Researcher: This site on the methanogenic corrinoid protein MtbC1 mixes acidic side chains with exposed greasy ones. How does a nanobody cover the grease without stranding a charge away from water?

Target: MTKEKMLKEIAENLVEMEPENVVKLCNEALNLGILPEEIIDNGLIAGMDEVGKLYEEEEYFVPEVLICADALYAGLDVVKPHITTEDATKPIKVVIGVVQGDTHDIGKIL

Starting nanobody: DVQLVESGGGLVQPGGSLRLSCAASESIFGVRSLAWYRQGPGEQRELVAVITSRGNTRYADSVKGRFTISRDNAKNMVYLLMSNLRPEDTAVYYCNRGFRAPWGQGTQVTVSS

A model of the two together, with the target as the first chain:
Amino acid sequence: MTKEKMLKEIAENLVEMEPENVVKLCNEALNLGILPEEIIDNGLIAGMDEVGKLYEEEEYFVPEVLICADALYAGLDVVKPHITTEDATKPIKVVIGVVQGDTHDIGKIL
Amino acid sequence: DVQLVESGGGLVQPGGSLRLSCAASESIFGVRSLAWYRQGPGEQRELVAVITSRGNTRYADSVKGRFTISRDNAKNMVYLLMSNLRPEDTAVYYCNRGFRAPWGQGTQVTVSS
């Protein structure tokens, strides 16, 4: 499986509310030597950006967004321990806020 | 936008149970995906439980193990079964699908001896 296909599968499984699959794919991506930053930015965050679009289009609602966020955090727990100071030139932070049941701050990178 | 209507609240003793219901005000709309919120006296509204159209659920830590959200697809109803109720569960309970949807009147739950 190519790097681009692996990252796409991570994003798609996040959108499909499959946290167990996201964890599995993140581990597989790490084992294939894909950089943790790429897994986060191009897999997990890319998936969450699509969730935001589905929410704006009223295809997804707050419940769906929250389960997708659970998948994001599950993937981050797998990937974050593999970030090194040599590989991290900027902090990777994901801020997820729930204000009155709303999560539109999901996916921000500081 | 579909209007959601909360019902099933009441007065109950500590340790008791209640089942709240959420339905669309018009019967032609299914209520498959929603979140339950509550607002206690002098408090901000907080998320309690969610259910997705696929049946995925998530609970606030304060209610895990005591509350169960469920859906009856035949009736297009979503329920919140509240067990082992405590005085701190006293609140107006609301159901809603997103931050842009209008809030209903809610249903009062009072837990008091």

Modeller: All structures and binding effects here are predictions, not measurements. Numbering is sequential along each chain, with no antibody scheme. Initially, the binder's CDR2 covers the target's Met17, Pro63, Leu66 and Ile67, while CDR3 meets its Tyr55 and Phe61.

Researcher: What does S53N+N56W do to CDR2?

Modeller: It is predicted to be deleterious. The binder's Ser53 backbone bonds to target Glu64, and Asn56 touches target Ile67. The candidate has no reliable pose, so its new contacts are unknown.

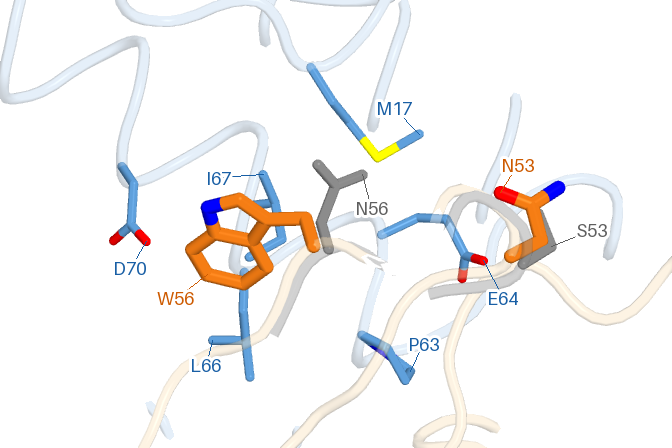
S53N+N56W overlaid on the earlier pose near Glu64 and Ile67, with old side chains gray, new ones orange and target residues blue. Throughout, dashed lines are the polar contacts of just the one model drawn; the text counts only contacts that most of the models share.

Researcher: And L34S+A35L+T52W+F99D?

Modeller: It scores below the start, with uncertain placement. Binder Thr52 nestles among the target's Met17, Pro63, Glu64 and Ile67, where tryptophan may not fit. Aspartate also replaces the ring against target Tyr55.

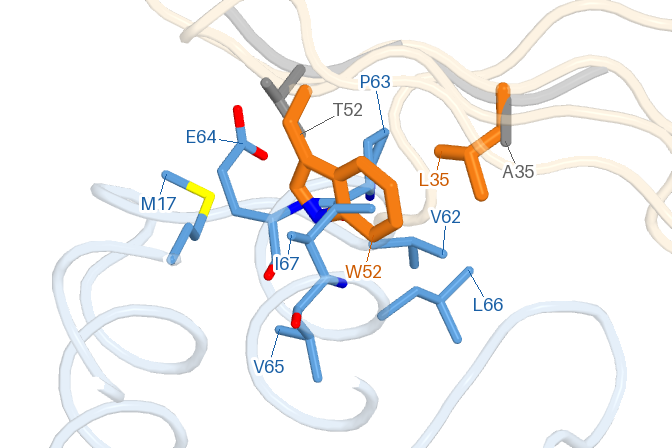
T52W and A35L overlaid near target Met17, Pro63 and Ile67.

Researcher: What about T52Y+R58M+G98F+R100Y?

Modeller: This is a far poorer predicted binder, without a dependable pose. Position 52 again grows, and the arginines pairing with target Asp70 and Glu56 disappear.

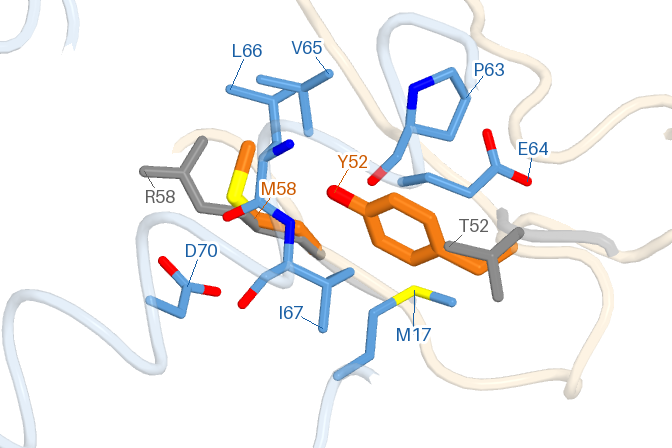
T52Y and R58M overlaid near target Ile67 and Asp70.

Researcher: How does T52Y+R54Y+R58V+G98L fare?

Modeller: The modelled interaction gets much weaker, and placement is unresolved. Neither tyrosine nor valine can replace the salt bridges from binder Arg54 and Arg58 to target Glu16 and Asp70.

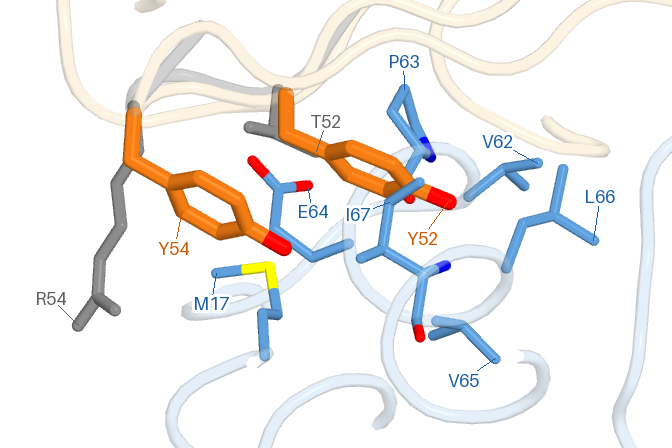
T52Y and R54Y overlaid near target Met17 and Glu64.

Researcher: And I51M+R54P+R58D+G98M?

Modeller: It scores far below the start, with no trustworthy pose. The same two cations go, and binder Asp58 may repel target Asp70.

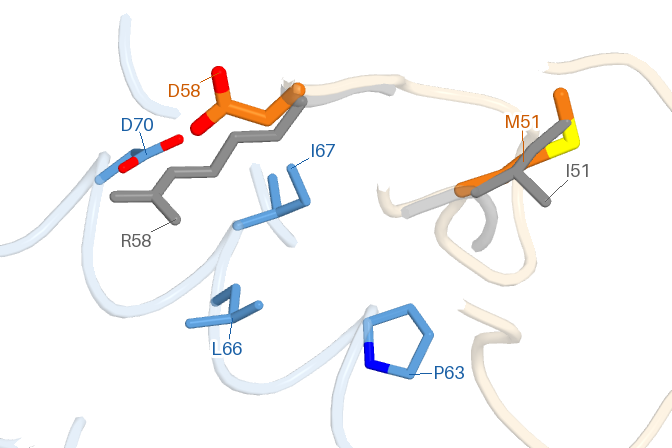
R58D and I51M overlaid near target Pro63 and Asp70.

Researcher: What about T52V+G98S?

Modeller: It is predicted to be neutral, so the start remains the running best. Valine, shaped like threonine, keeps the same target neighbours, suggesting that size matters more than the hydroxyl. Binder Ser98 only grazes the target, and Ser53 loses its bond to target Glu64.

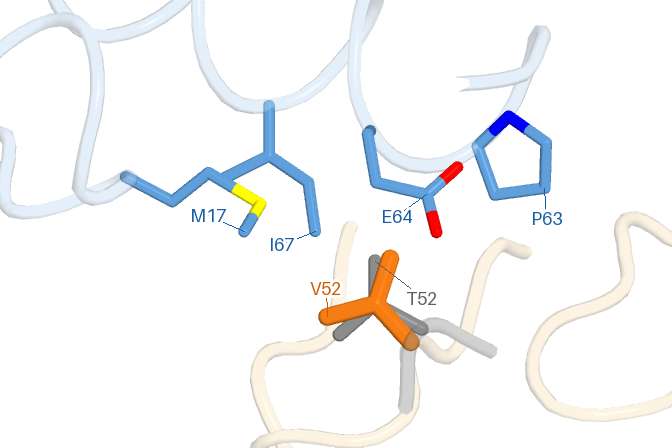
T52V beside target Met17, Pro63, Glu64 and Ile67.

Researcher: What does S33A+R54K+N56Y+A101F do?

Modeller: The modelled interaction gets stronger, making this the running best. The pose shifts. In CDR1, Ala33 trades serine's hydrogen bond to target Glu64 for packing against Pro63 and Glu64. Binder Lys54 pairs with target Glu18 instead of Glu16. Binder Tyr56 keeps target Ile67, adds Pro19 and hydrogen-bonds to Asp70, suiting a greasy patch with an acidic edge. Binder Phe101 reaches target Phe61, which alanine did not. The credit cannot be divided.

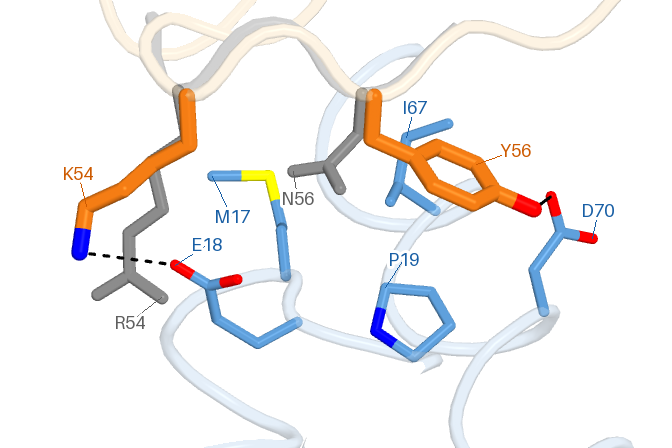
R54K and N56Y near target Glu18, Pro19, Ile67 and Asp70, with the old binder overlaid on the new pose.

Researcher: From there, R32H+R58Q+R97W+R100H?

Modeller: It is predicted to be strongly deleterious and has no convincing pose. It removes binder Arg32, which lies against target Met17, Tyr60 and Glu64, along with salt bridges to target Asp70 and Glu58.

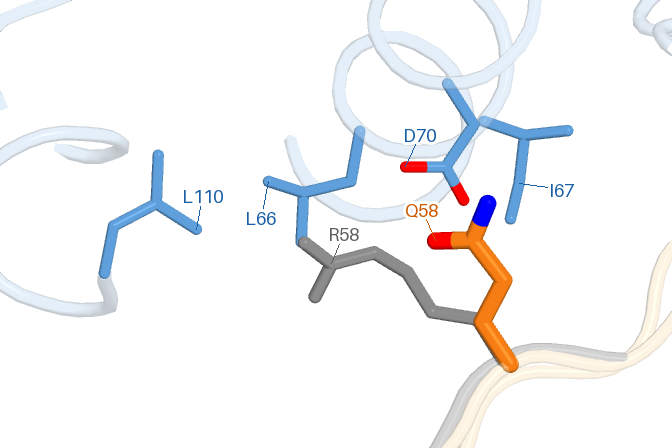
R58Q overlaid near target Leu66, Ile67 and Asp70.

Researcher: And F29S+V31I+R32K+R58K?

Modeller: It is a better predicted binder and becomes the running best. Binder Lys32 keeps arginine's packing partners but loses a hydrogen bond to the target's Glu59 backbone. Binder Lys58 preserves the bridge to target Asp70, Phe99 gains target Ile106, and positions 29 and 31 make no steady contact. These modest changes do not clearly explain the gain.

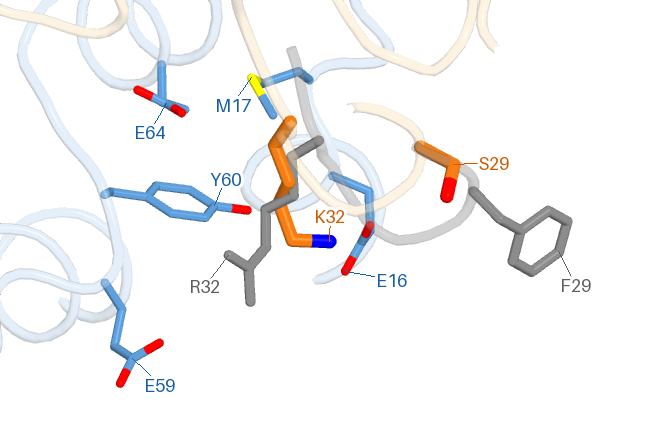
R32K and F29S, shown with target Met17, Tyr60 and Glu64.

Researcher: What about V50L+R97P+G98K+F101I?

Modeller: It scores far below the running best, with doubtful placement. Leucine may crowd target Pro63 and Ile67, where binder Val50 sits. Proline could distort CDR3, and the ring facing target Phe61 is gone.

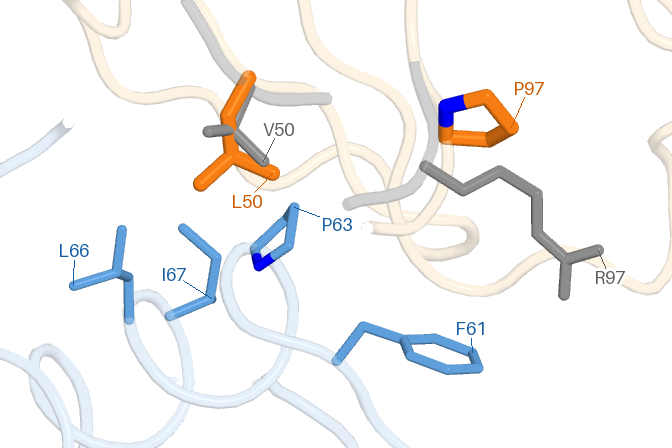
V50L and R97P overlaid near target Phe61, Pro63 and Ile67.

Researcher: And A33G+V50T?

Modeller: The modelled interaction weakens sharply. Binder Gly33 keeps the backbone bond to target Glu64 but loses alanine's packing. Binder Thr50 retains target Pro63 but not Ile67, and Tyr56 loses target Ile67 and Asp70. Removing a methyl and turning another into a hydroxyl probably loosens this nonpolar centre.

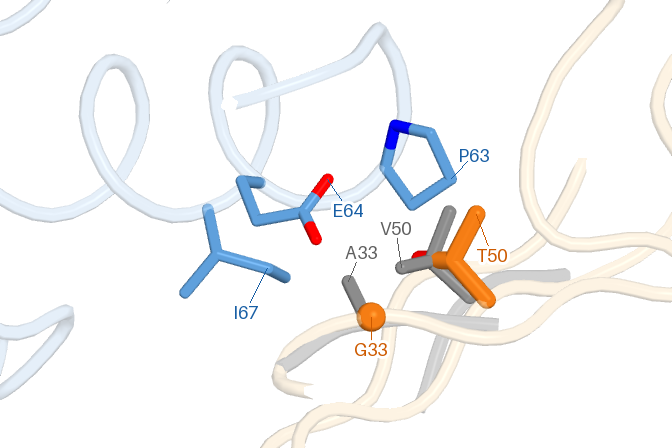
A33G and V50T beside target Pro63, Glu64 and Ile67.

Researcher: How about A33H+V50W+K58Y+F99R?

Modeller: It is a much poorer predicted binder, with no settled pose. Rings replace two small side chains against target Pro63, plausibly overcrowding it, and the cation for target Asp70 goes.

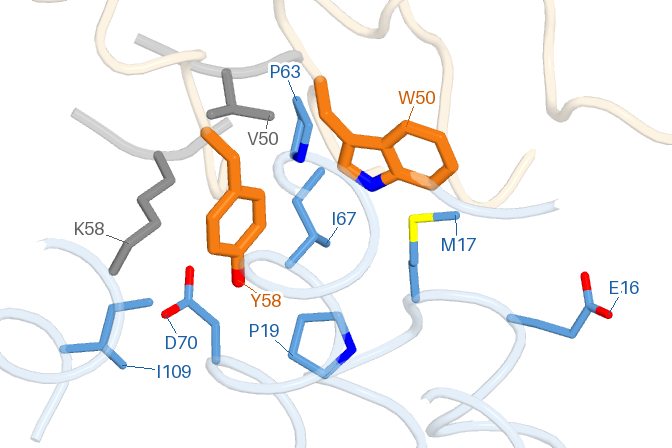
K58Y and V50W near target Pro63, Ile67 and Asp70.

Researcher: And A33G+Y56R+G98A+R100L?

Modeller: This is predicted to be highly deleterious, and its placement is uncertain. Binder Ala33 again loses its methyl. Arginine at 56 might pair with target Asp70 but could cover Pro19 and Ile67 less well than tyrosine.

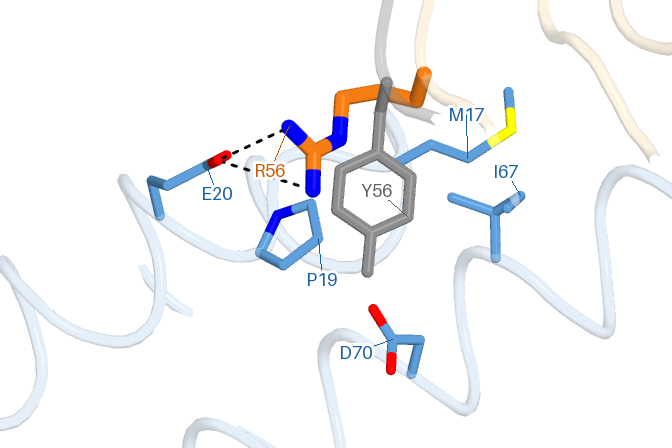
Y56R near target Pro19, Ile67 and Asp70.

Researcher: What does F99E+R100Q do to CDR3?

Modeller: It scores far above the running best and takes its place. Binder Phe99 gives up target Thr103 and Ile106, and Glu99 has no steady partner. Position 100 exchanges salt bridges to target Glu58 and Asp102 for glutamine lying against Phe61. The loop may settle better there, but the contacts alone do not explain so large a gain.

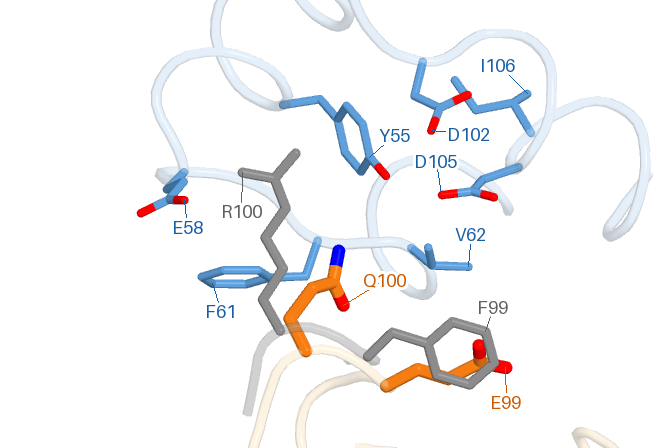
F99E and R100Q near target Glu58, Phe61, Asp102 and Ile106.

Researcher: Then K54R+K58R+Q100R+F101A?

Modeller: The modelled interaction gets weaker. Binder Arg54 bridges only target Glu18, whereas lysine also reaches Glu16. Binder Arg58 still pairs with target Asp70, and Arg100 regains target Glu58. However, Ala101 loses target Phe61, and Ala33 loses its bond to target Glu64. These losses may outweigh the new contacts.

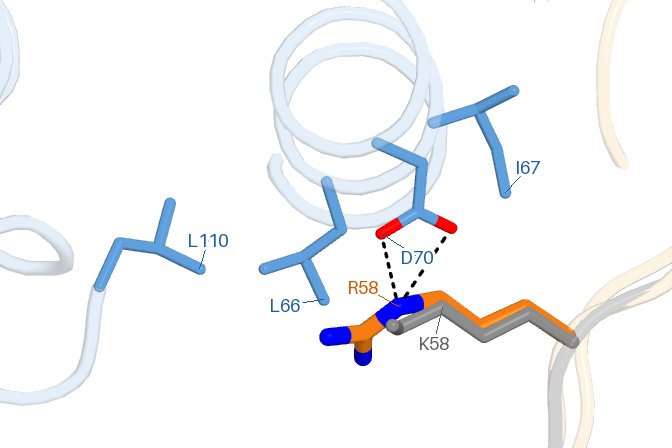
K58R beside target Leu66, Ile67 and Asp70.

Researcher: What about K32W+A33K+V50Q+Y56H?

Modeller: It scores far below the running best and cannot be placed reliably. Long polar side chains replace binder Ala33 and Val50 against target Pro63, where they may be both cramped and poorly hydrated.

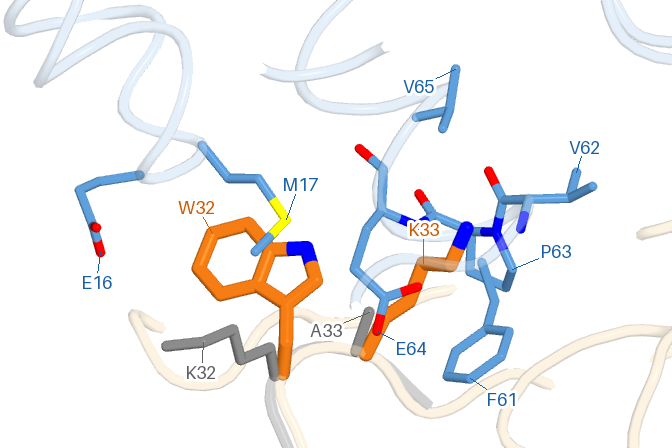
K32W and A33K overlaid near target Met17, Pro63 and Glu64.

Researcher: And K58R+G98E?

Modeller: The pair is predicted to be strongly deleterious. Binder Arg58 keeps the bridge to target Asp70, and Glu98 bonds to the target's Val62 backbone, which glycine did not. Yet binder Ala33, Lys54 and Phe101 lose their links to the target's Glu64 (the backbone bond), Glu16 and Phe61 respectively. Making room for glutamate may disturb the fit, though neither mutation is isolated.

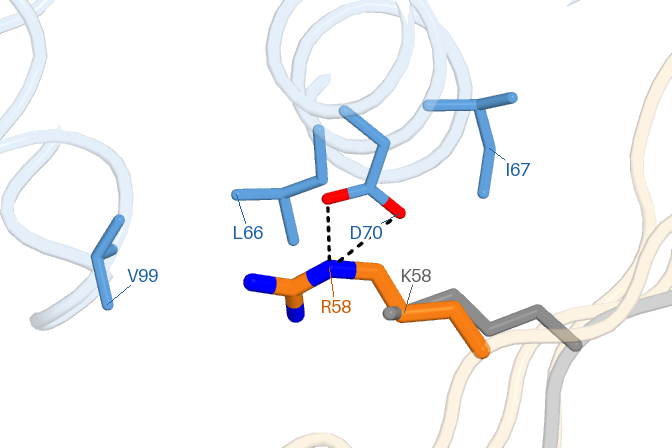
K58R near target Leu66, Ile67 and Asp70.

Researcher: What about A33L+Y56N+K58R+G98E?

Modeller: It is a poorer predicted binder than the running best, though less so than the previous candidate. The pose shifts, and binder Glu98 now touches target Phe61. Binder Leu33 keeps alanine's packing but not its backbone bond. Binder Asn56 hydrogen-bonds to the target's Met17 backbone and Glu18, abandoning Ile67 and Asp70, while Arg58 stays paired with target Asp70.

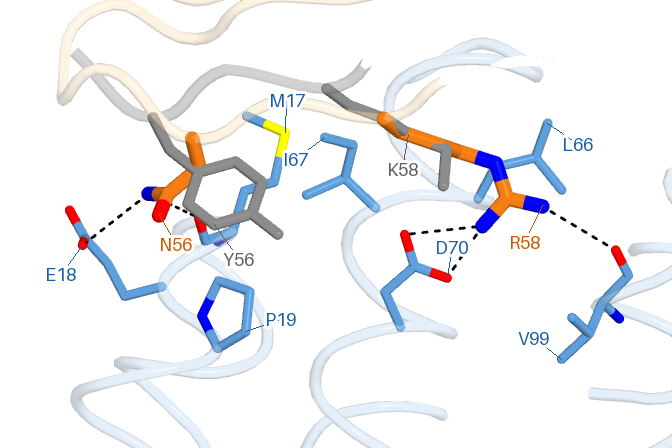
K58R and Y56N near target Met17, Glu18, Ile67 and Asp70.

Researcher: And A33T+T52I+R97V+F101L?

Modeller: The modelled interaction gets far weaker, again in a shifted pose. Binder Thr33 hydrogen-bonds to target Glu64 but leaves Pro63, and Ile52 keeps target Met17 but loses Ile67. Binder Val97 and Leu101 make no steady contact. Adding nonpolar side chains apparently does little unless their shapes fit.

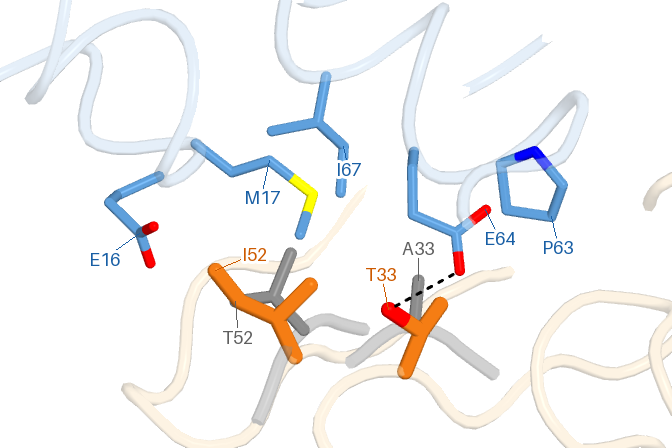
A33T and T52I near target Met17, Pro63, Glu64 and Ile67.

Researcher: Which design is best overall?

Modeller: The one carrying F29S+V31I+R32K+S33A+R54K+N56Y+R58K+F99E+R100Q+A101F. It is a far better predicted binder than the start, with a confidently modelled interface.

Final nanobody: DVQLVESGGGLVQPGGSLRLSCAASESISGIKALAWYRQGPGEQRELVAVITSKGYTKYADSVKGRFTISRDNAKNMVYLLMSNLRPEDTAVYYCNRGEQFPWGQGTQVTVSS

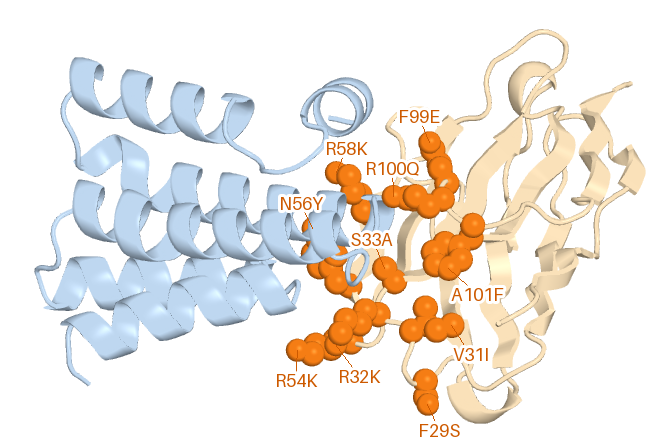
The final complex, with the target pale blue, the binder pale orange and side chains that differ from the start as orange spheres.

Researcher: So what does this target want?

Modeller: The predictions favor a compact centre, with binder Ala33, Val50 and Thr52 covering the target's Met17, Pro63, Glu64 and Ile67. Around it they favor binder lysines: Lys32 along target Met17 and Tyr60, Lys54 pairing with target Glu16 and Glu18, and Lys58 with target Asp70. Binder Tyr56 supplies a ring for target Pro19 and Ile67 and a hydrogen bond to Asp70. In CDR3, Gln100 and Phe101 meet target Phe61, with Glu99 making no steady contact.

They disfavor bulk at binder positions 33, 50 and 52, polar replacements for Val50, large residues at 98, and losing the positive charge at 58. Because mutations always come in groups here, these preferences are inferences, and extra salt bridges alone do not guarantee stronger predicted binding.